Student: The target is a response regulator receiver domain-containing protein from Pontibacter: MNKLTNILLVDDDPIANYVNKTLLEKIDGVEQVTTAPNGKVALQLLEQQTSPNNTPDLILLDINMPVMNGIEFMQAYKELAIEGKETIKVIILTTSNHPRDLACFTDLPIAGFLNKPLTSGKISGLLDEHFPA

The starting binder is a nanobody: QVKLQESGGGLVQPGESLTLSCAVSVRGAFVLVMGWYRQAPGKQREMVASIEKYEEPDYLDSVKGRFTVSRDNTKNTVKLQMNSLKPEDTAIYYCNAQILPNRRYDEYWGQGTQVTVSS

This is the structural model for those sequences.
Amino acid sequence: MNKLTNILLVDDDPIANYVNKTLLEKIDGVEQVTTAPNGKVALQLLEQQTSPNNTPDLILLDINMPVMNGIEFMQAYKELAIEGKETIKVIILTTSNHPRDLACFTDLPIAGFLNKPLTSGKISGLLDEHFPA
Amino acid sequence: QVKLQESGGGLVQPGESLTLSCAVSVRGAFVLVMGWYRQAPGKQREMVASIEKYEEPDYLDSVKGRFTVSRDNTKNTVKLQMNSLKPEDTAIYYCNAQILPNRRYDEYWGQGTQVTVSS
């Protein structure tokens, strides 16, 4: 059963994190929305998981971040050995529908792309596709 | 390899309805935009309806309110519900998909399906 319980939101914009966390917390069944300001903190949070029950079901990943951007995160994430990794859905948050900007992700273990801003309608579409009832 | 398979065309009377369907067969690639174009004899191909994943559809002005596009992101299927058909809607309708395979943006087309609205 692909239930959405835990979300990791990776974005360097604290206003975006606050707004998006508030929106995501309204999803039925979601128990925790954790934020990370960059890819390095996101990797540290994933490496600290001691149980697959604490592993996020969904990672929402911004591309442009300081310290470790979304591309660098996905490259490191690809090699990361954690229990439950294969069930995690990674969705890239993008400001553009330009294929050249997205092409760098085709060899990386992502589930898809979603244009910012995050809205209730886009969340519903993502849930229908990746977390069907 | 990418395959687009259209269905649902045919001959109808004015005011009647048709549903076009297109299934996009793709492996290991992301289907970003799906849509429908049409081409009447002697005219340029024109966009009829376009739908990006999770976004609101775009329509040609002359079909707004009569045509509805939808997509099933799990099956990569796009449908065009065509209501209140007029003789000027007569054309070959082509399925279109914009797909991101192998780090390159590519646009793919179906073979086309004829829609004829008798006058």

Where do they meet?

Tutor: Numbering each chain sequentially, the binder's CDR1 residue F30 rests on target I110, G112 and F113. In CDR2, E52 and E55 hydrogen-bond to target N115, while K53 and E55 form salt bridges with target E129 and K122, respectively. Binder Y54 lies against target L114, K122, G125 and L126 and hydrogen-bonds to E129. In CDR3, L100 covers target P99, L102, A103, T106 and F113. All structures and binding effects here are computed, not measured.

Student: I'm curious whether the binder mutations E55S and L100W hold the target more firmly.

Tutor: No, far less firmly in the prediction, with no reliable placement. Serine cannot keep the salt bridge to target K122, and tryptophan may crowd leucine's site. Either could be responsible.

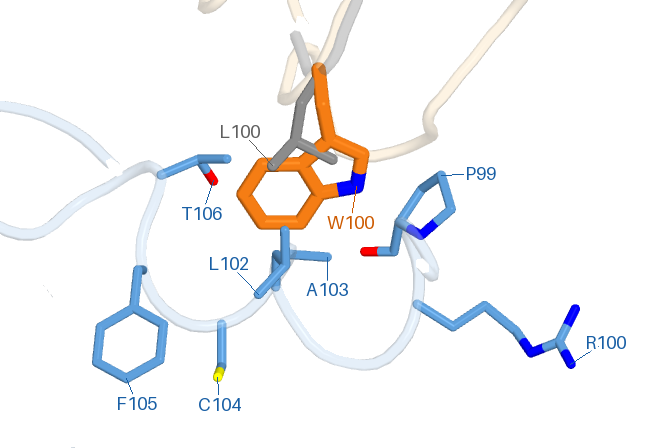
L100W overlaid on the earlier pose near target P99, L102 and A103, with the old side chain gray, the new orange and target residues blue. Each close-up shows one of several predicted models, with close polar atoms joined by dashes; only those that persist from model to model count as bonds in the text.

Student: Would V33F, E52G and Y105T make it bind any differently?

Tutor: Yes, predicted binding is much weaker, and its geometry uncertain. Binder V33 has no steady contact, but glycine removes the group bonding to target N115, and threonine replaces a ring touching target P99.

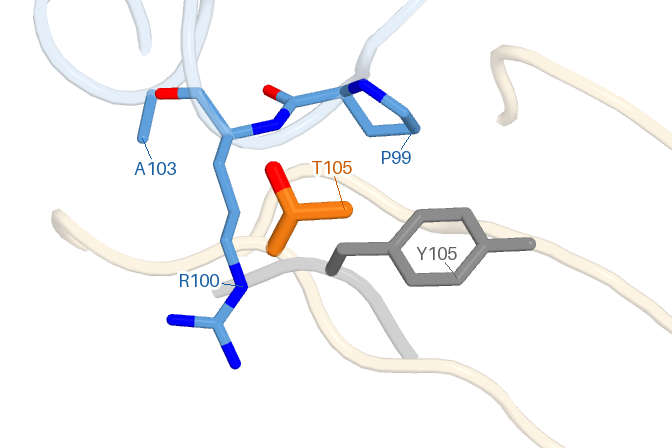
Y105T beside target P99, R100 and A103.

Student: Estimate whether L32T with R103Q improves, impairs or maintains binding.

Tutor: It likely impairs it severely, leaving no dependable pose. Binder L32 only grazes target L102 and F113, and binder R103 only brushes target A103 and T106, so these contacts don't explain the size of the loss.

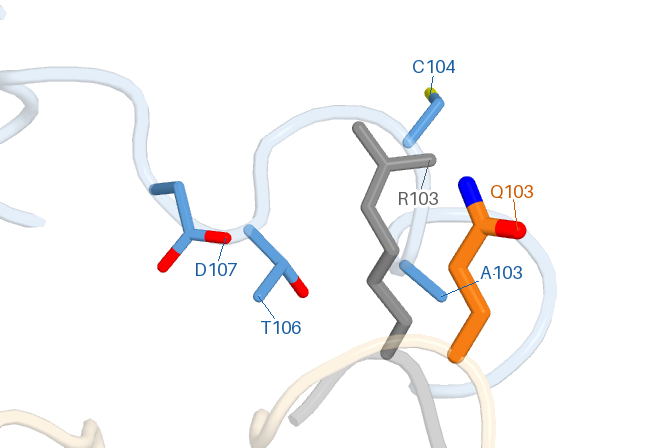
R103Q beside target A103, C104, T106 and D107.

Student: Is the design with L100Y and Y105M worth pursuing?

Tutor: No, it is predicted to bind far worse, without a clear position. Both original residues touch target P99. Tyrosine may be too bulky or polar at 100, and methionine lacks the flat ring at 105.

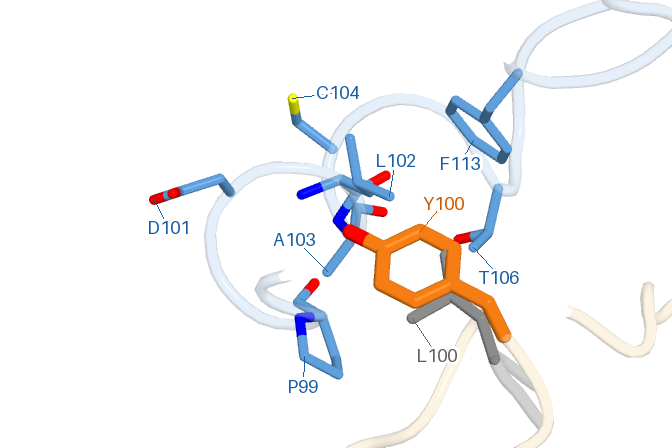
L100Y overlaid on the earlier pose near target P99, L102 and F113.

Student: Do F30W, Y54D and L100M give a firmer hold?

Tutor: No, a far looser one is expected, and no convincing complex emerges. Aspartate gives up tyrosine's packing and may repel target E129, though the larger ring at 30 or the flexible methionine could also contribute.

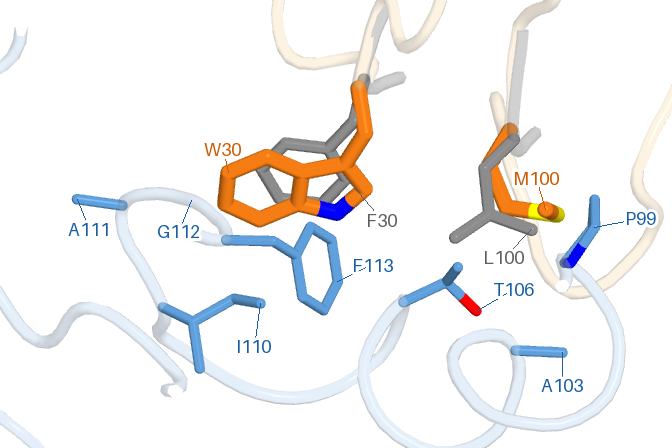
F30W and L100M overlaid on the earlier pose near target P99, I110 and F113.

Student: Would G28R with L100I change binding?

Tutor: Yes, predicted binding is stronger, so this design replaces the start as our template. Isoleucine keeps target P99, L102, A103 and F113, though not T106; its branching may suit this largely nonpolar patch. Binder position 28 has no steady contact before or after, but neither mutation is tested alone.

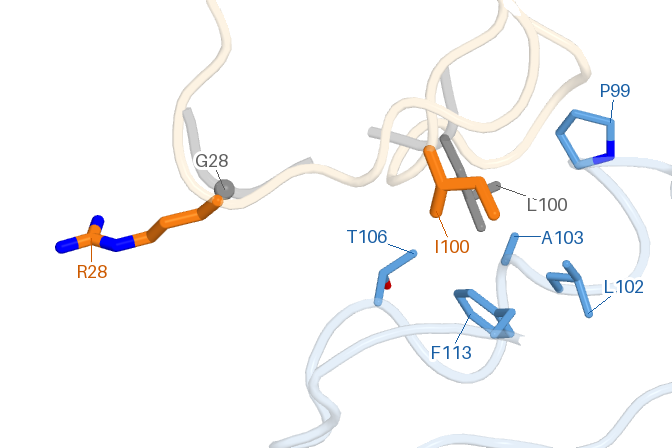
L100I and G28R, shown with target P99, L102, A103, T106 and F113.

Student: What is your estimate for F30L, L32Y and E52K?

Tutor: They likely impair binding greatly, and the pose is unresolved. Leucine replaces a ring spanning target I110 through F113, and tyrosine adds bulk near target P99. Lysine cannot accept a hydrogen bond from target N115 as glutamate can.

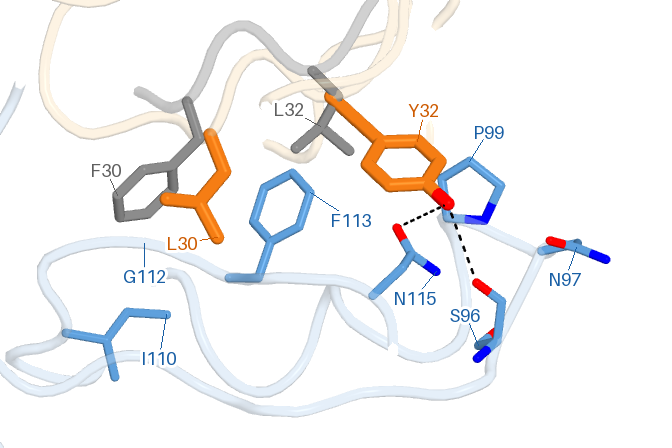
F30L and L32Y near target P99, I110, G112 and F113.

Student: Is L32M with P101A worth pursuing?

Tutor: Yes, it is predicted to bind far better and becomes the template. Where leucine lies against target P99, methionine also reaches F113, perhaps because its unbranched chain adapts more easily. Binder position 101 still only skims target T106, though removing proline might relax the loop. The credit cannot be divided.

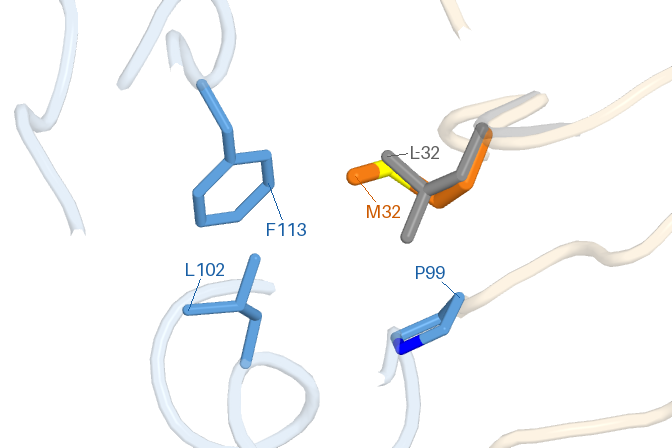
L32M beside target P99, L102 and F113.

Student: I wonder whether K53G with E56P grips more firmly than this template.

Tutor: No, the modelled grip is far weaker. Glycine loses the salt bridge and packing with target E129. Binder position 56 has no steady contact either way, but proline could distort CDR2. Despite some new packing nearby, binder E52 and Y54 lose their hydrogen bonds to target N115 and E129.

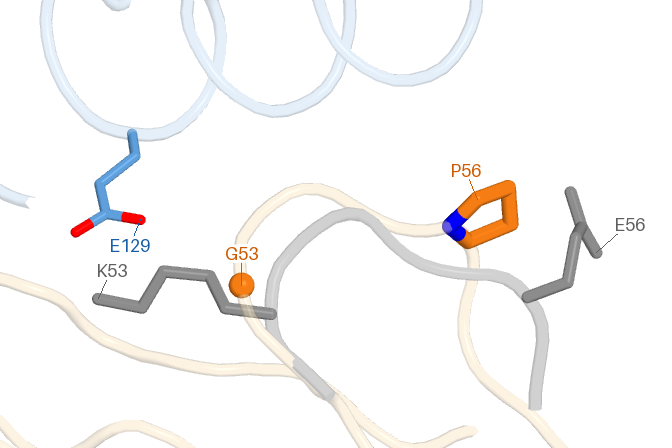
K53G and E56P, shown with target E129.

Student: Would M32L with A101R bind any differently?

Tutor: Yes, much more weakly by prediction, with no trustworthy arrangement. Restoring leucine may weaken the packing against target F113, while arginine brings bulk and charge near target T106.

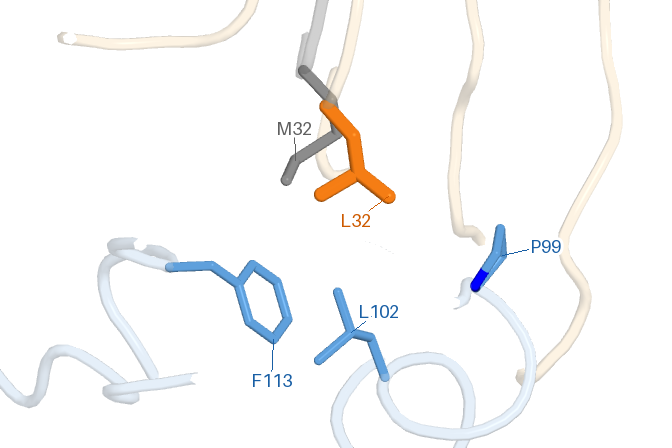
M32L beside target P99, L102 and F113.

Student: Do you expect F30D with R103D to improve, impair or maintain binding?

Tutor: They likely impair it sharply. Binder F30 covers target T106 and I110 through F113, whereas aspartate scarcely reaches F113. In this template, binder R103 hydrogen-bonds to target C104's backbone and forms a salt bridge with target D107. Its replacement bonds to target L102, A103 and T106, but the binder shifts, and its E55 loses target N115 and K122.

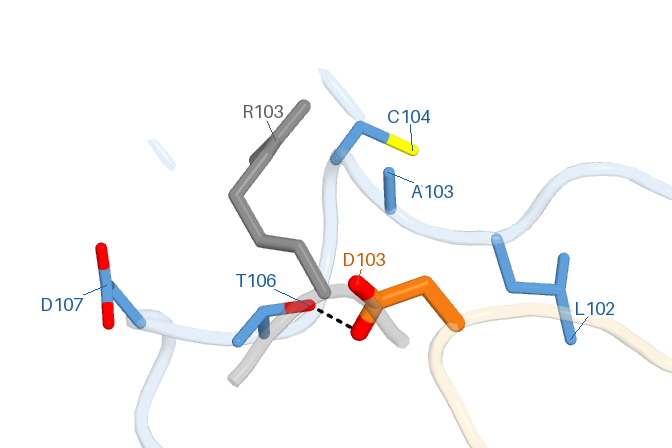
R103D beside target L102, A103, T106 and D107.

Student: Does Y54R with A101Q merit pursuing?

Tutor: No, computed binding is far worse, and the placement is uncertain. Arginine probably fits poorly where tyrosine meets the target's hydrophobic L114 and L126 and positive K122. Glutamine's share is unclear, since the alanine it replaces hardly meets the target.

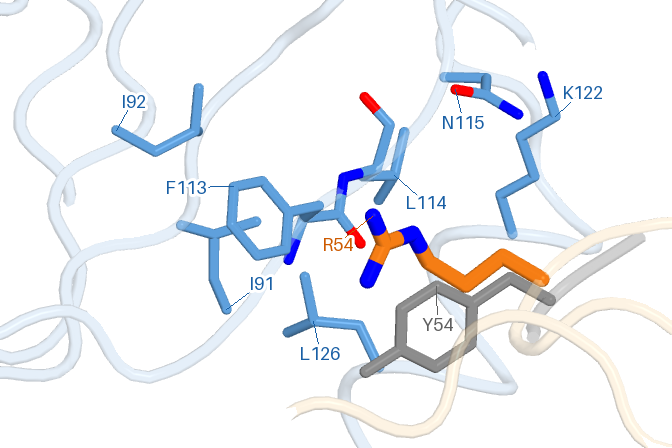
Y54R overlaid on the earlier pose near target L114, K122 and L126.

Student: I'd appreciate your insight on A29G, V33I and D106Y. Is the target held more firmly?

Tutor: Yes, more firmly in the prediction, and all three join the template. Isoleucine, one carbon larger than valine, gains a hydrophobic contact with target P99, which may help. Binder positions 29 and 106 make no steady contact before or after, but could act indirectly.

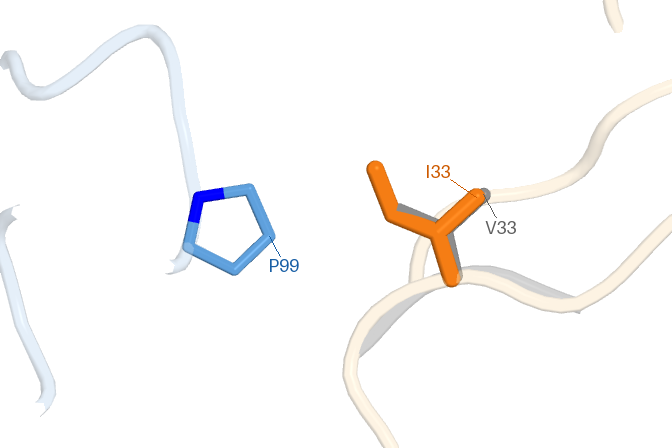
V33I beside target P99.

Student: Would M32L, R103G and Y105A alter binding?

Tutor: Yes, it is predicted to weaken. Glycine keeps a backbone hydrogen bond to target T106 but loses C104 and D107. Alanine retains tyrosine's contacts with target P99 and R100 but loses H98. Leucine keeps target P99 and F113 and adds L102, and binder E52 gains target N97, so the trimmed CDR3 side chains seem the likelier cause.

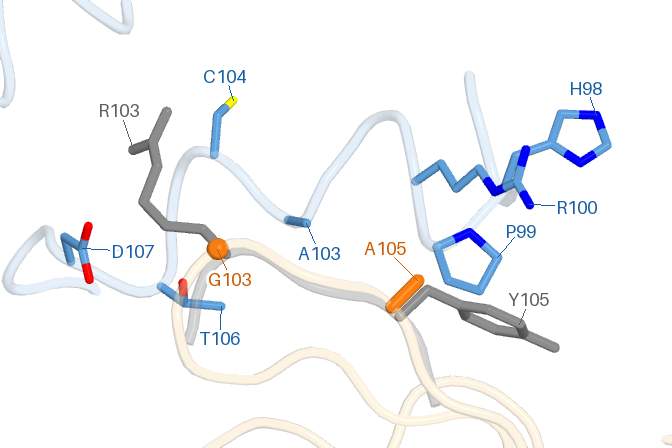
Y105A and R103G near target H98, P99, C104 and D107.

Student: How would you estimate the effect of F30Y, R103N and Y105L?

Tutor: They likely impair binding greatly. Tyrosine gains a hydrogen bond to target I110's backbone but loses A111. Asparagine hydrogen-bonds to target D107 without arginine's charge pairing or its hold on target C104. Leucine keeps only target R100. The new hydrogen bonds apparently cannot repay those losses.

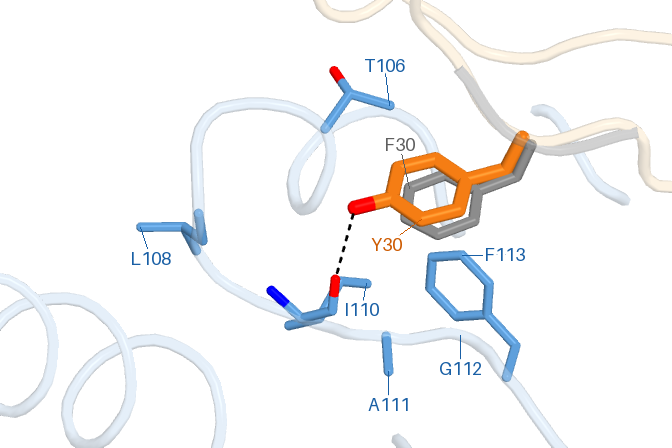
F30Y beside target I110, A111, G112 and F113.

Student: Is M32R with Y105K worth pursuing?

Tutor: No, it is expected to bind far worse, with no credible pose. Both mutations put positive charge where uncharged side chains enclose target P99. Burying charge is probably costly, and target R100 may repel the lysine.

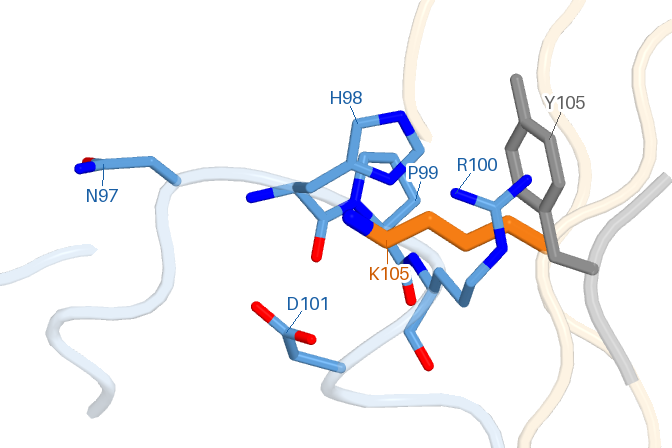
Y105K overlaid on the earlier pose near target H98, P99 and R100.

Student: Which design is best overall?

Tutor: The one carrying G28R, A29G, L32M, V33I, L100I, P101A and D106Y. Its interface is confidently modelled, and it is predicted to bind far better than the start: QVKLQESGGGLVQPGESLTLSCAVSVRRGFVMIMGWYRQAPGKQREMVASIEKYEEPDYLDSVKGRFTVSRDNTKNTVKLQMNSLKPEDTAIYYCNAQIIANRRYYEYWGQGTQVTVSS

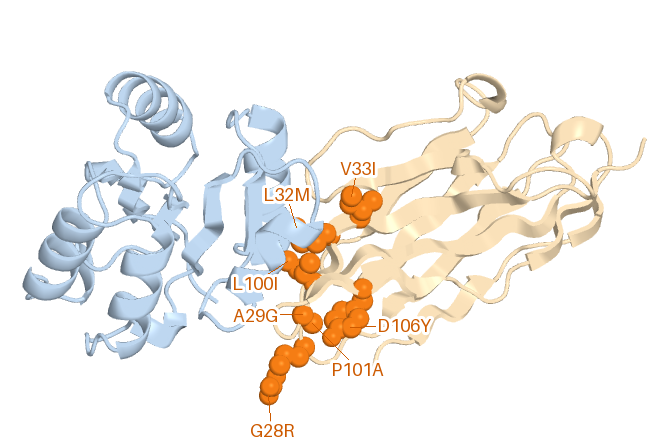
The final complex, with the target pale blue, the binder pale orange and side chains differing from the start as orange spheres.

Student: What does this target want from a binder?

Tutor: The predictions favor moderately sized hydrophobic side chains around target P99 and F113. Binder M32 and I100 meet both, and I33 adds to the cover over target P99. They also favor aromatic rings: binder F30 across target I110 through F113, binder Y54 against target L114 and L126, and binder Y105 along target H98 through R100.

Around that packing, they favor complementary polar partners: binder K53 with target E129, binder E55 with target K122, binder R103 with target D107, and binder E52 and E55 with target N115.

Because the mutations come in groups, each warning is an inference. Still, the predictions argue against large rings at binder position 100, charges at 30, 32, 54 or 105, and removing the side chains that form the salt bridges.